# Reading the interface of a minibinder against a MoaD/ThiS family protein

The starting design is an 80-residue minibinder that rests two helices and a loop against a bacterial MoaD/ThiS family protein. All structures and binding outcomes here are computer predictions, not measurements.

Target sequence: MNIAVEIAFSFKQKMDESYRNLDLPSDATVLEGLHLLADRFPVFRERVFDDTGSIRRNINALINGSNVQFREGLNTVLHAGDRLTVLPPVGGG

Starting design: SEEEEEEEIERILYRSYNRLMRQLVIFYNLGLLDEFGIKPEEIKFSEFSKFESYEEEEKFFEKRLNKLKEIIKKVKKKLQ

A model of the two together, with the target as the first chain:
């Protein structure tokens, strides 16, 4: 299935434009989408995942503008035609 | 550097968003958004790919954060 991707703020300017569309297996979760983006784009991996390969605690992902905190968090299932928006994580500051 | 400044601004904006969203999720889980007629569309964030400049995207984000603050204030006032 194909997912549209929005990445907020300046770090999208360091990524090849191919990030805007992501092909995922049927029933893929948001977390699986984030992993695929990290596999393709080193700057995304650096900003979203820590050195252990785990997602940073303060990441926000939105489906069609709605934060996944209102649903199943990063385990929320994506559907064809969804738009995934990623806000860059920030440390506790 | 320009990158360090952009990251600092993003950190400030994102920290504000996270604080407000945490409170909105609490209100949502308590059923208060539904009770007071606040629809999910009012708290959505999207369209970040429409902006040609970082500055425009920041201003858009700030306006949306202020909208969330107003929603939270509205809910708190109704709980009085």
């Amino acid at each position: 299935m194909n997912i549209a991707v929005e990445i907020a703020f300046s770090f999208k300017q360091k990524m090849d434009e191919s990030y805007r569309n992501l092909d995922l297996p049927s029933d893929a979760t948001v977390l699986e989408g984030l992993h695929l983006l990290a596999d393709r784009f080193p700057v995304f991996r650096e900003r979203v995942f820590d050195d252990t390969g785990s997602i940073r605690r303060n990441i926000n992902a939105l489906i069609n503008g709605s934060n996944v905190q209102f649903r199943e968090g990063l385990n929320t299932v994506l559907h064809a035609g969804d738009r995934l928006t990623v806000l860059p994580p920030v440390g506790g500051g | 550097s320009e990158e360090e400044e952009e990251e600092e601004i993003e950190r400030i904006l994102y920290r504000s968003y996270n604080r407000l969203m945490r409170q909105l999720v609490i209100f949502y889980n308590l059923g208060l958004l539904d009770e007071f007629g606040i629809k999910p569309e009012e708290i959505k964030f999207s369209e970040f790919s429409k902006f040609e400049s970082y500055e425009e995207e920041e201003k858009f984000f700030e306006k949306r954060l202020n909208k969330l603050k107003e929603i939270i204030k509205k809910v708190k006032k109704k709980l009085q």

Binder helix 1 runs from target Phe9, past Leu87, Pro88 and Val90, to Phe70. The binder's loop hydrogen-bonds to target Gly65, Glu6 and Lys12, while helix 3 gathers around target Phe9. Each design makes swaps in the incumbent, the best design so far, and is compared with it.

## 1. R15Y + I43L

Binder Arg15, in helix 1, grazes target Val90, and loop residue Ile43 rests on target Phe70. As a result of these swaps, much predicted affinity is lost. No reliable pose emerges, and this design cannot separate the two effects.

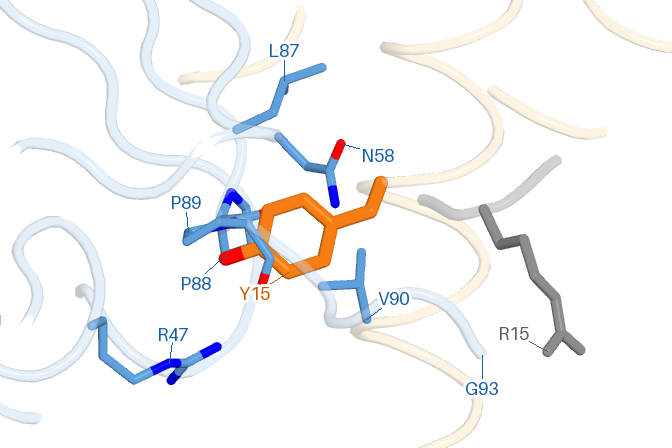
R15Y overlaid on the incumbent's pose, with the old side chain gray, the new one orange, and target residues including Pro88 and Val90 blue. Throughout, dashed lines are the polar contacts of just the one model drawn; the discussion ignores those that don't recur across predictions.

## 2. K44D + K50F

In the binder's loop, Lys44 lies against target Gly65 and Ser66, while Lys50 has no steady partner. The pair seems to hurt modelled binding badly, leaving the binder's placement uncertain. Making the loop more negative may be unfavorable, though neither swap is tested alone.

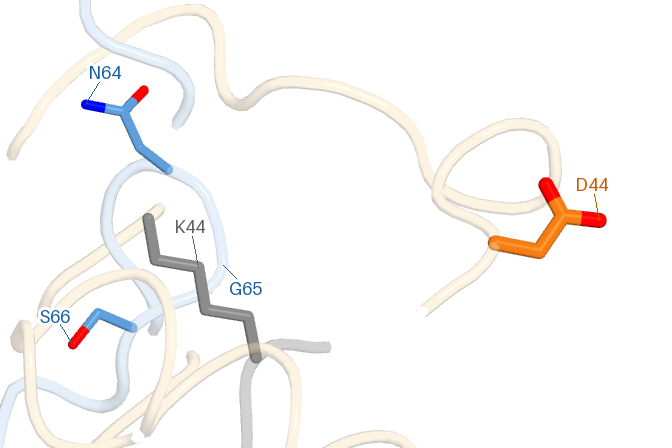
K44D overlaid on the incumbent's pose, beside target Asn64, Gly65 and Ser66.

## 3. R15M

Binder Arg15, at the edge of target Val90, now changes alone. Predicted binding after R15M is far worse than the incumbent's, with no dependable pose. So light a contact does not explain the loss, but both replacements tried here remove a positive charge, which may matter.

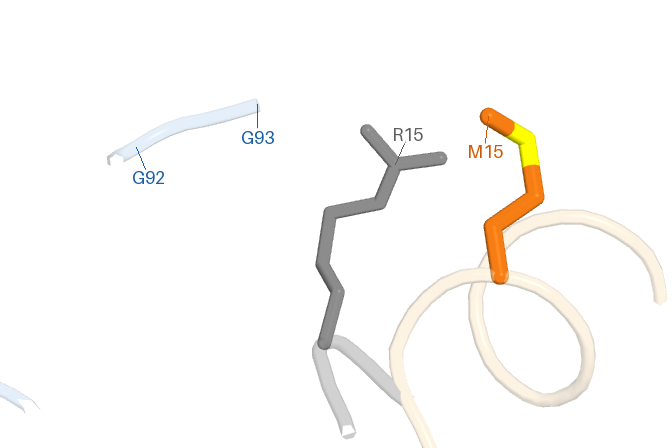
R15M overlaid on the incumbent's pose, near target Gly92 and Gly93.

## 4. F48K + E57K

Binder Phe48 covers target Ala8, Thr85 and Leu87, and its backbone hydrogen-bonds to Glu6 and Lys12. In helix 3, binder Glu57 touches target Phe9, hydrogen-bonds to its backbone and forms a salt bridge with Lys12. If you make both swaps, predicted binding stays about level, and the incumbent stands.

Neither lysine finds a steady partner. The pose shifts, bringing binder Glu6 onto target Phe9 and binder Tyr14 onto target Ala8, which may offset the losses.

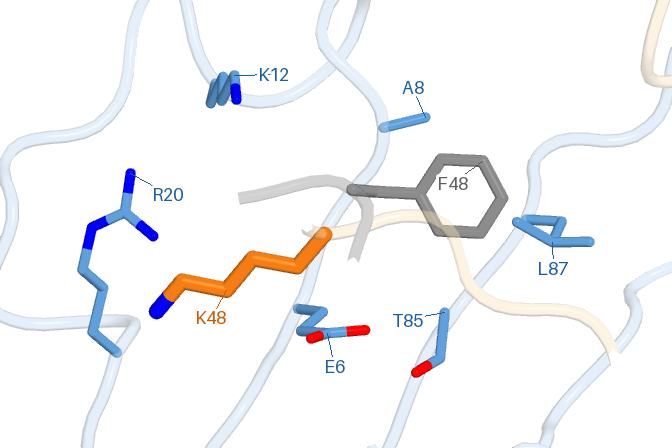
F48K with target Glu6, Ala8, Thr85 and Leu87.

## 5. E7D + S49G

Binder Glu7, in helix 1, makes no lasting contact, while loop residue Ser49 hydrogen-bonds to target Glu6. With these swaps, predicted affinity is essentially neither gained nor lost, and neither is kept.

Asp7 stays uninvolved, and Gly49 only brushes target Ile7 and Arg20. Binder Arg15 settles onto target Val90, perhaps compensating for the missing hydrogen bonds.

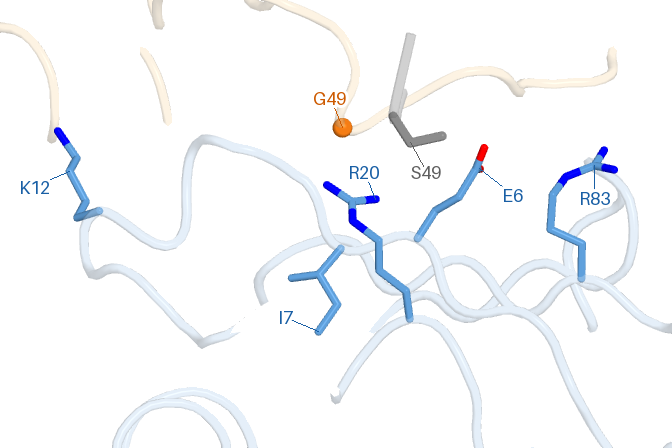
S49G with target Glu6, Ile7 and Arg20.

## 6. Y14L

Binder Tyr14, in helix 1, sits against target Leu87, Pro88 and Val90. The swap seems to help modelled binding, and Y14L is carried forward.

Leu14 keeps those partners and adds target Phe9. Binder Glu58 also reaches Phe9, and binder Phe61 reaches target Leu87. A smaller, wholly nonpolar side chain plausibly lets both helices fit this hydrophobic patch more closely.

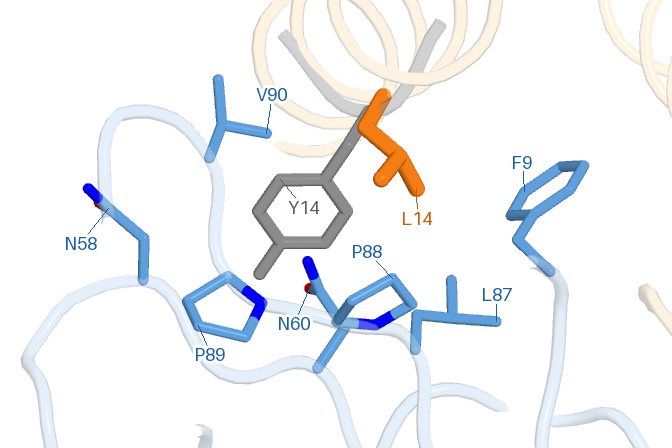
Y14L with target Phe9, Leu87, Pro88 and Val90.

## 7. L24K + F45M

Binder Leu24, in helix 1, skims target Phe70, and loop residue Phe45 shares a backbone hydrogen bond with target Gly65. Computed binding after these swaps falls far below the incumbent's. No trustworthy pose remains. Either a new charge near Phe70 or the loss of the loop's aromatic ring could be responsible.

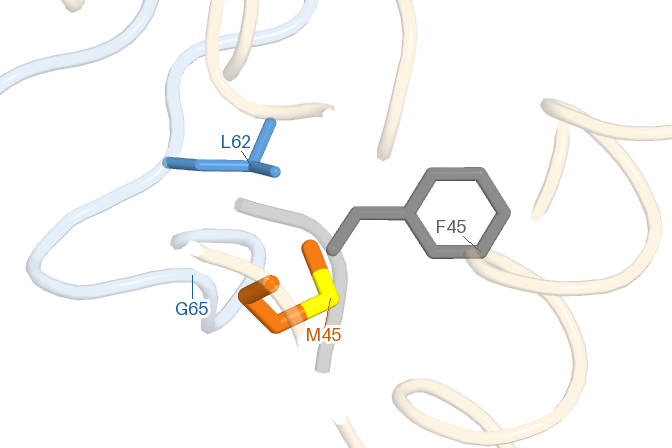
F45M overlaid on the incumbent's pose, near target Leu62 and Gly65.

## 8. F45L

Binder Phe45, the backbone partner of target Gly65, now changes alone. If you make F45L, predicted binding drops steeply, and the binder has no clear placement. Leucine offers the same backbone groups, so the ring probably matters, perhaps by holding the loop in shape.

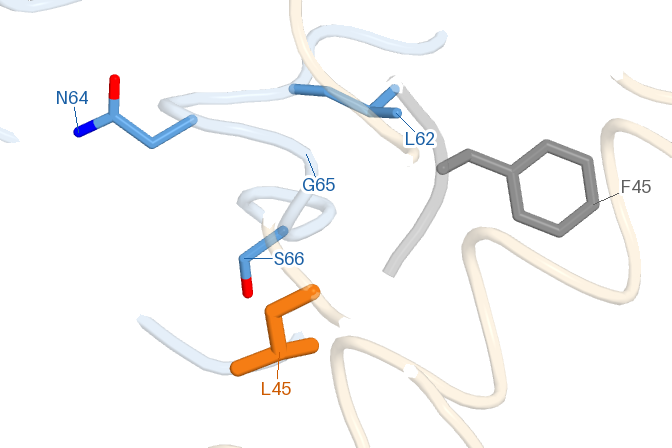
F45L overlaid on the incumbent's pose, near target Leu62, Gly65 and Ser66.

## 9. S46T + F61N

Binder Ser46, in the loop, lightly touches target Gly65 and Arg83, while Phe61 in helix 3 leans on target Phe9 and Leu87. As a result of the swaps, predicted affinity is lost, and both are dropped.

Neither new residue holds a contact, and binder Phe48 and Ser49 lose their backbone hydrogen bonds to target Glu6, although binder Pro40 gains target Ser66 and Phe70. Replacing a ring with a small amide at a hydrophobic patch is a plausible cause, but S46T may contribute.

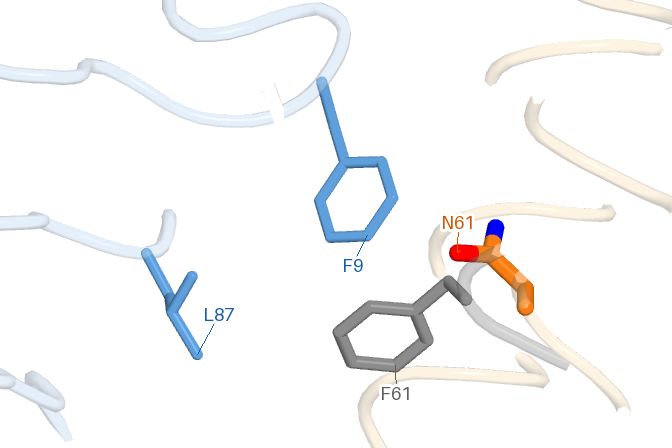
F61N with target Phe9 and Leu87.

## 10. E10R + Y54W

Binder Glu10, in helix 1, touches target Phe9, hydrogen-bonds to Ser10 and forms a salt bridge with Arg47. Binder Tyr54, in helix 3, meets target Phe9 and Ser10 and hydrogen-bonds to Gln13. The pair seems to matter little for predicted binding and is not kept.

Arg10 retains only Phe9, and Trp54 has no stable contact, while binder Phe45 gains target Leu62. The lost polar interactions appear dispensable in this setting.

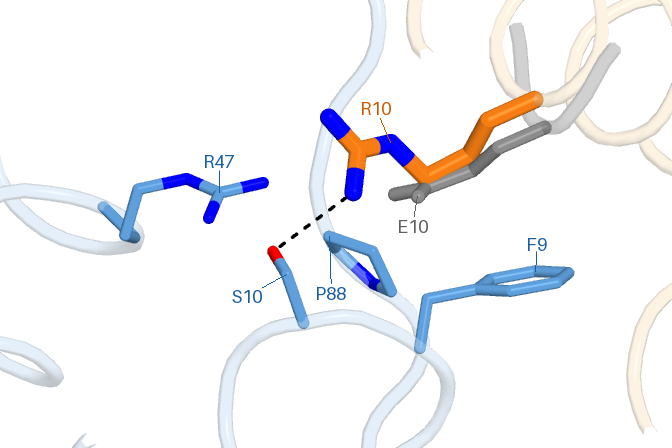
E10R with target Phe9, Ser10 and Arg47.

## 11. E58L

Binder Glu58, in helix 3, lies against target Phe9. Predicted binding after E58L is far worse than the incumbent's, and no convincing pose forms. Leucine would ordinarily suit an aromatic neighbor, so the contacts do not explain this result.

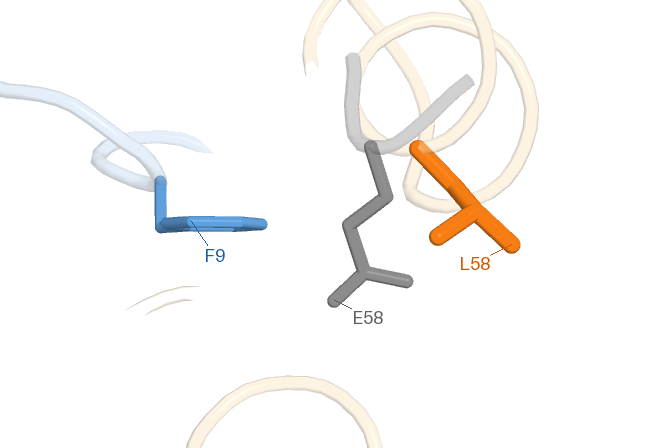
E58L with target Phe9.

## 12. Y17F + Y54D

Binder Tyr17, in helix 1, rests on target Asn60 and Leu87 and hydrogen-bonds to Asn67. Binder Tyr54 contacts target Phe9, Ser10 and Gln13. If you make both swaps, expected binding goes down sharply, with no settled pose. Phenylalanine lacks the hydroxyl that can bond to Asn67, a possible cause, though Y54D may share the blame.

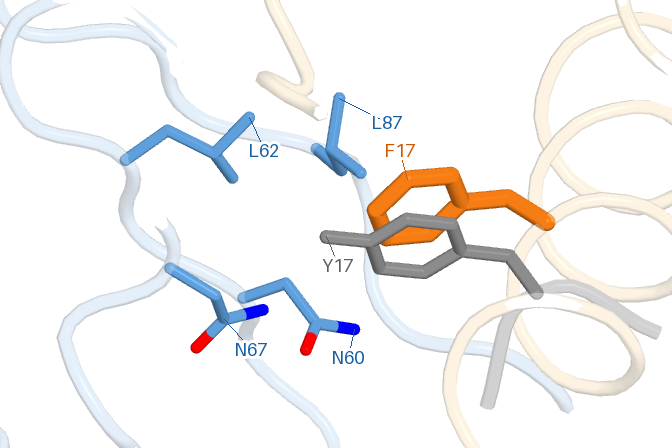
Y17F overlaid on the incumbent's pose, near target Asn60, Asn67 and Leu87.

## 13. I43L + Y54E

Binder Ile43 sits on target Phe70, and binder Tyr54 spans target Phe9, Ser10 and Gln13. As a result of these swaps, predicted affinity is gained, and both join Y14L in the incumbent.

Leu43 keeps Phe70, while Glu54 gives up Phe9 but retains Ser10 and the hydrogen bond to Gln13. Binder Leu13 gains target Phe9, though binder Leu14 loses target Leu87. Glutamate may suit this polar edge, with more reach than aspartate, but the credit belongs to the pair.

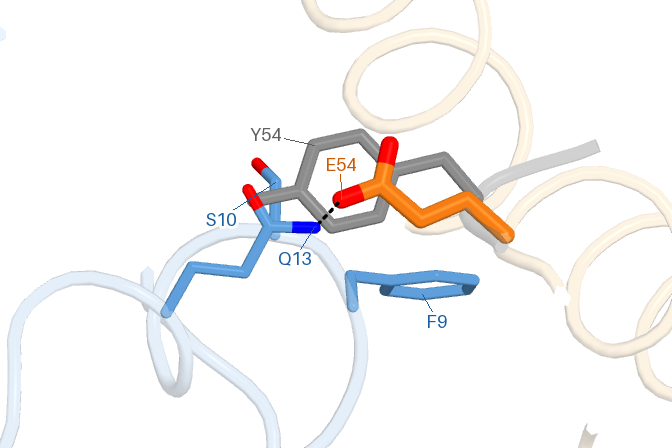
Y54E with target Phe9, Ser10 and Gln13.

## 14. Y17N

Binder Tyr17 still bridges target Asn60, Asn67 and Leu87. The swap seems to hurt predicted binding severely, leaving no reliable pose. Asparagine is polar but short, whereas phenylalanine in design 12 is large but lacks the hydroxyl. The site may need both bulk and a polar tip.

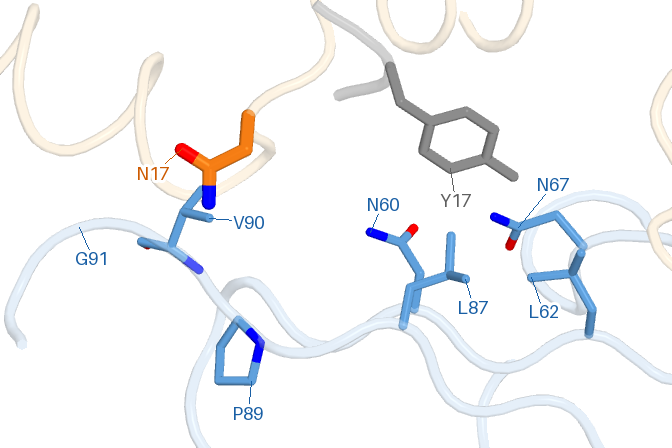
Y17N overlaid on the incumbent's pose, near target Asn60, Asn67 and Leu87.

## 15. F45L

In this incumbent, binder Phe45 presses against target Leu62 as well as bonding to the Gly65 backbone. Modelled binding after F45L is far worse than the incumbent's, again without a dependable pose. The same loss in two backgrounds suggests that hydrophobicity alone cannot replace the ring's size and shape.

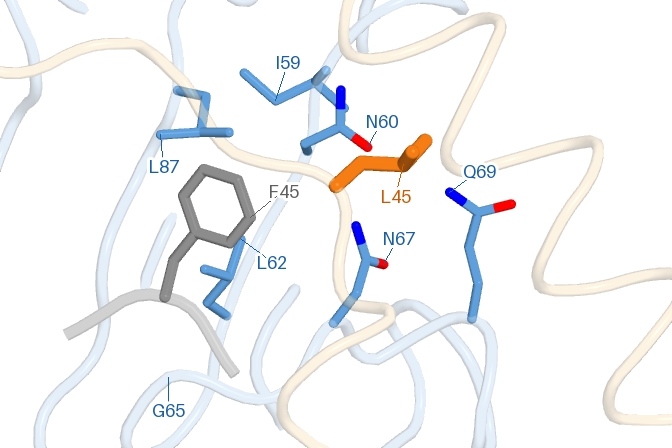
F45L overlaid on the incumbent's pose, near target Leu62, Gly65 and Asn67.

## 16. E58L

Binder Glu58 still touches target Phe9, now with Leu43 and Glu54 present in the binder. If you make E58L here, predicted binding stays roughly put, and the swap is not kept.

Leu58 holds Phe9. Binder Leu14 regains target Leu87 and binder Glu47 forms a salt bridge with target Arg83, while binder Leu13 loses target Phe9. These changes may cancel. The contrast with design 11 shows that a swap's effect can depend on the surrounding sequence.

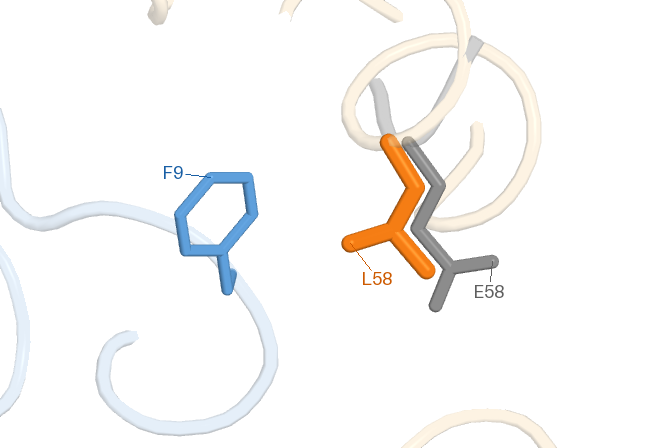
E58L beside target Phe9.

## What this target wants from a binder

The best design is design 13, carrying Y14L + I43L + Y54E. Its predicted binding is far better than the starting design's, and its interface is modelled with confidence.

Final design: SEEEEEEEIERILLRSYNRLMRQLVIFYNLGLLDEFGIKPEELKFSEFSKFESEEEEEKFFEKRLNKLKEIIKKVKKKLQ

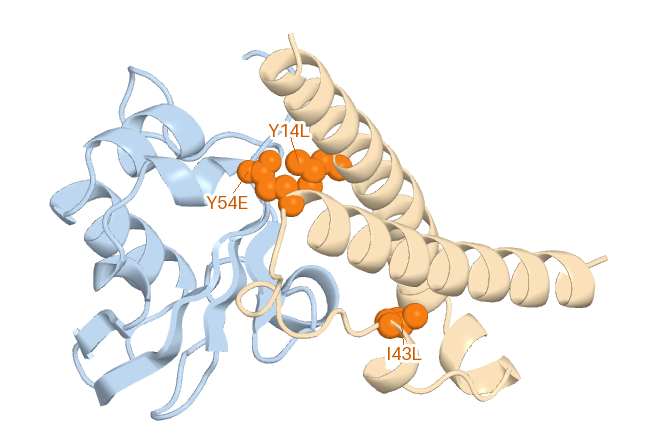
The final complex, with the target pale blue, the binder pale orange, and the side chains changed by Y14L + I43L + Y54E as orange spheres.

The predictions favor nonpolar cover for target Phe9, Leu87, Pro88 and Val90, supplied by binder Leu13, Leu14 and Phe61. Leucine at position 14 is the only improvement traced to a single swap. Target Phe70 anchors another patch, met by binder Met21, Val25, Tyr28 and Leu43.

They also favor keeping binder Tyr17, whose ring and hydroxyl meet target Asn60, Leu87 and Asn67, and binder Phe45, beside target Leu62 and Gly65. At the polar edge by target Ser10 and Gln13, binder Glu54 is favored when paired with Leu43.

The predictions argue against shrinking binder Tyr17 or Phe45, or replacing Arg15 with a neutral residue. Paired swaps cast less certain doubt on Lys24, Asp44 and Asn61 in the binder. Binder positions 10, 48, 49 and 57 tolerate change in the combinations tried, while leucine at 58 is at best neutral.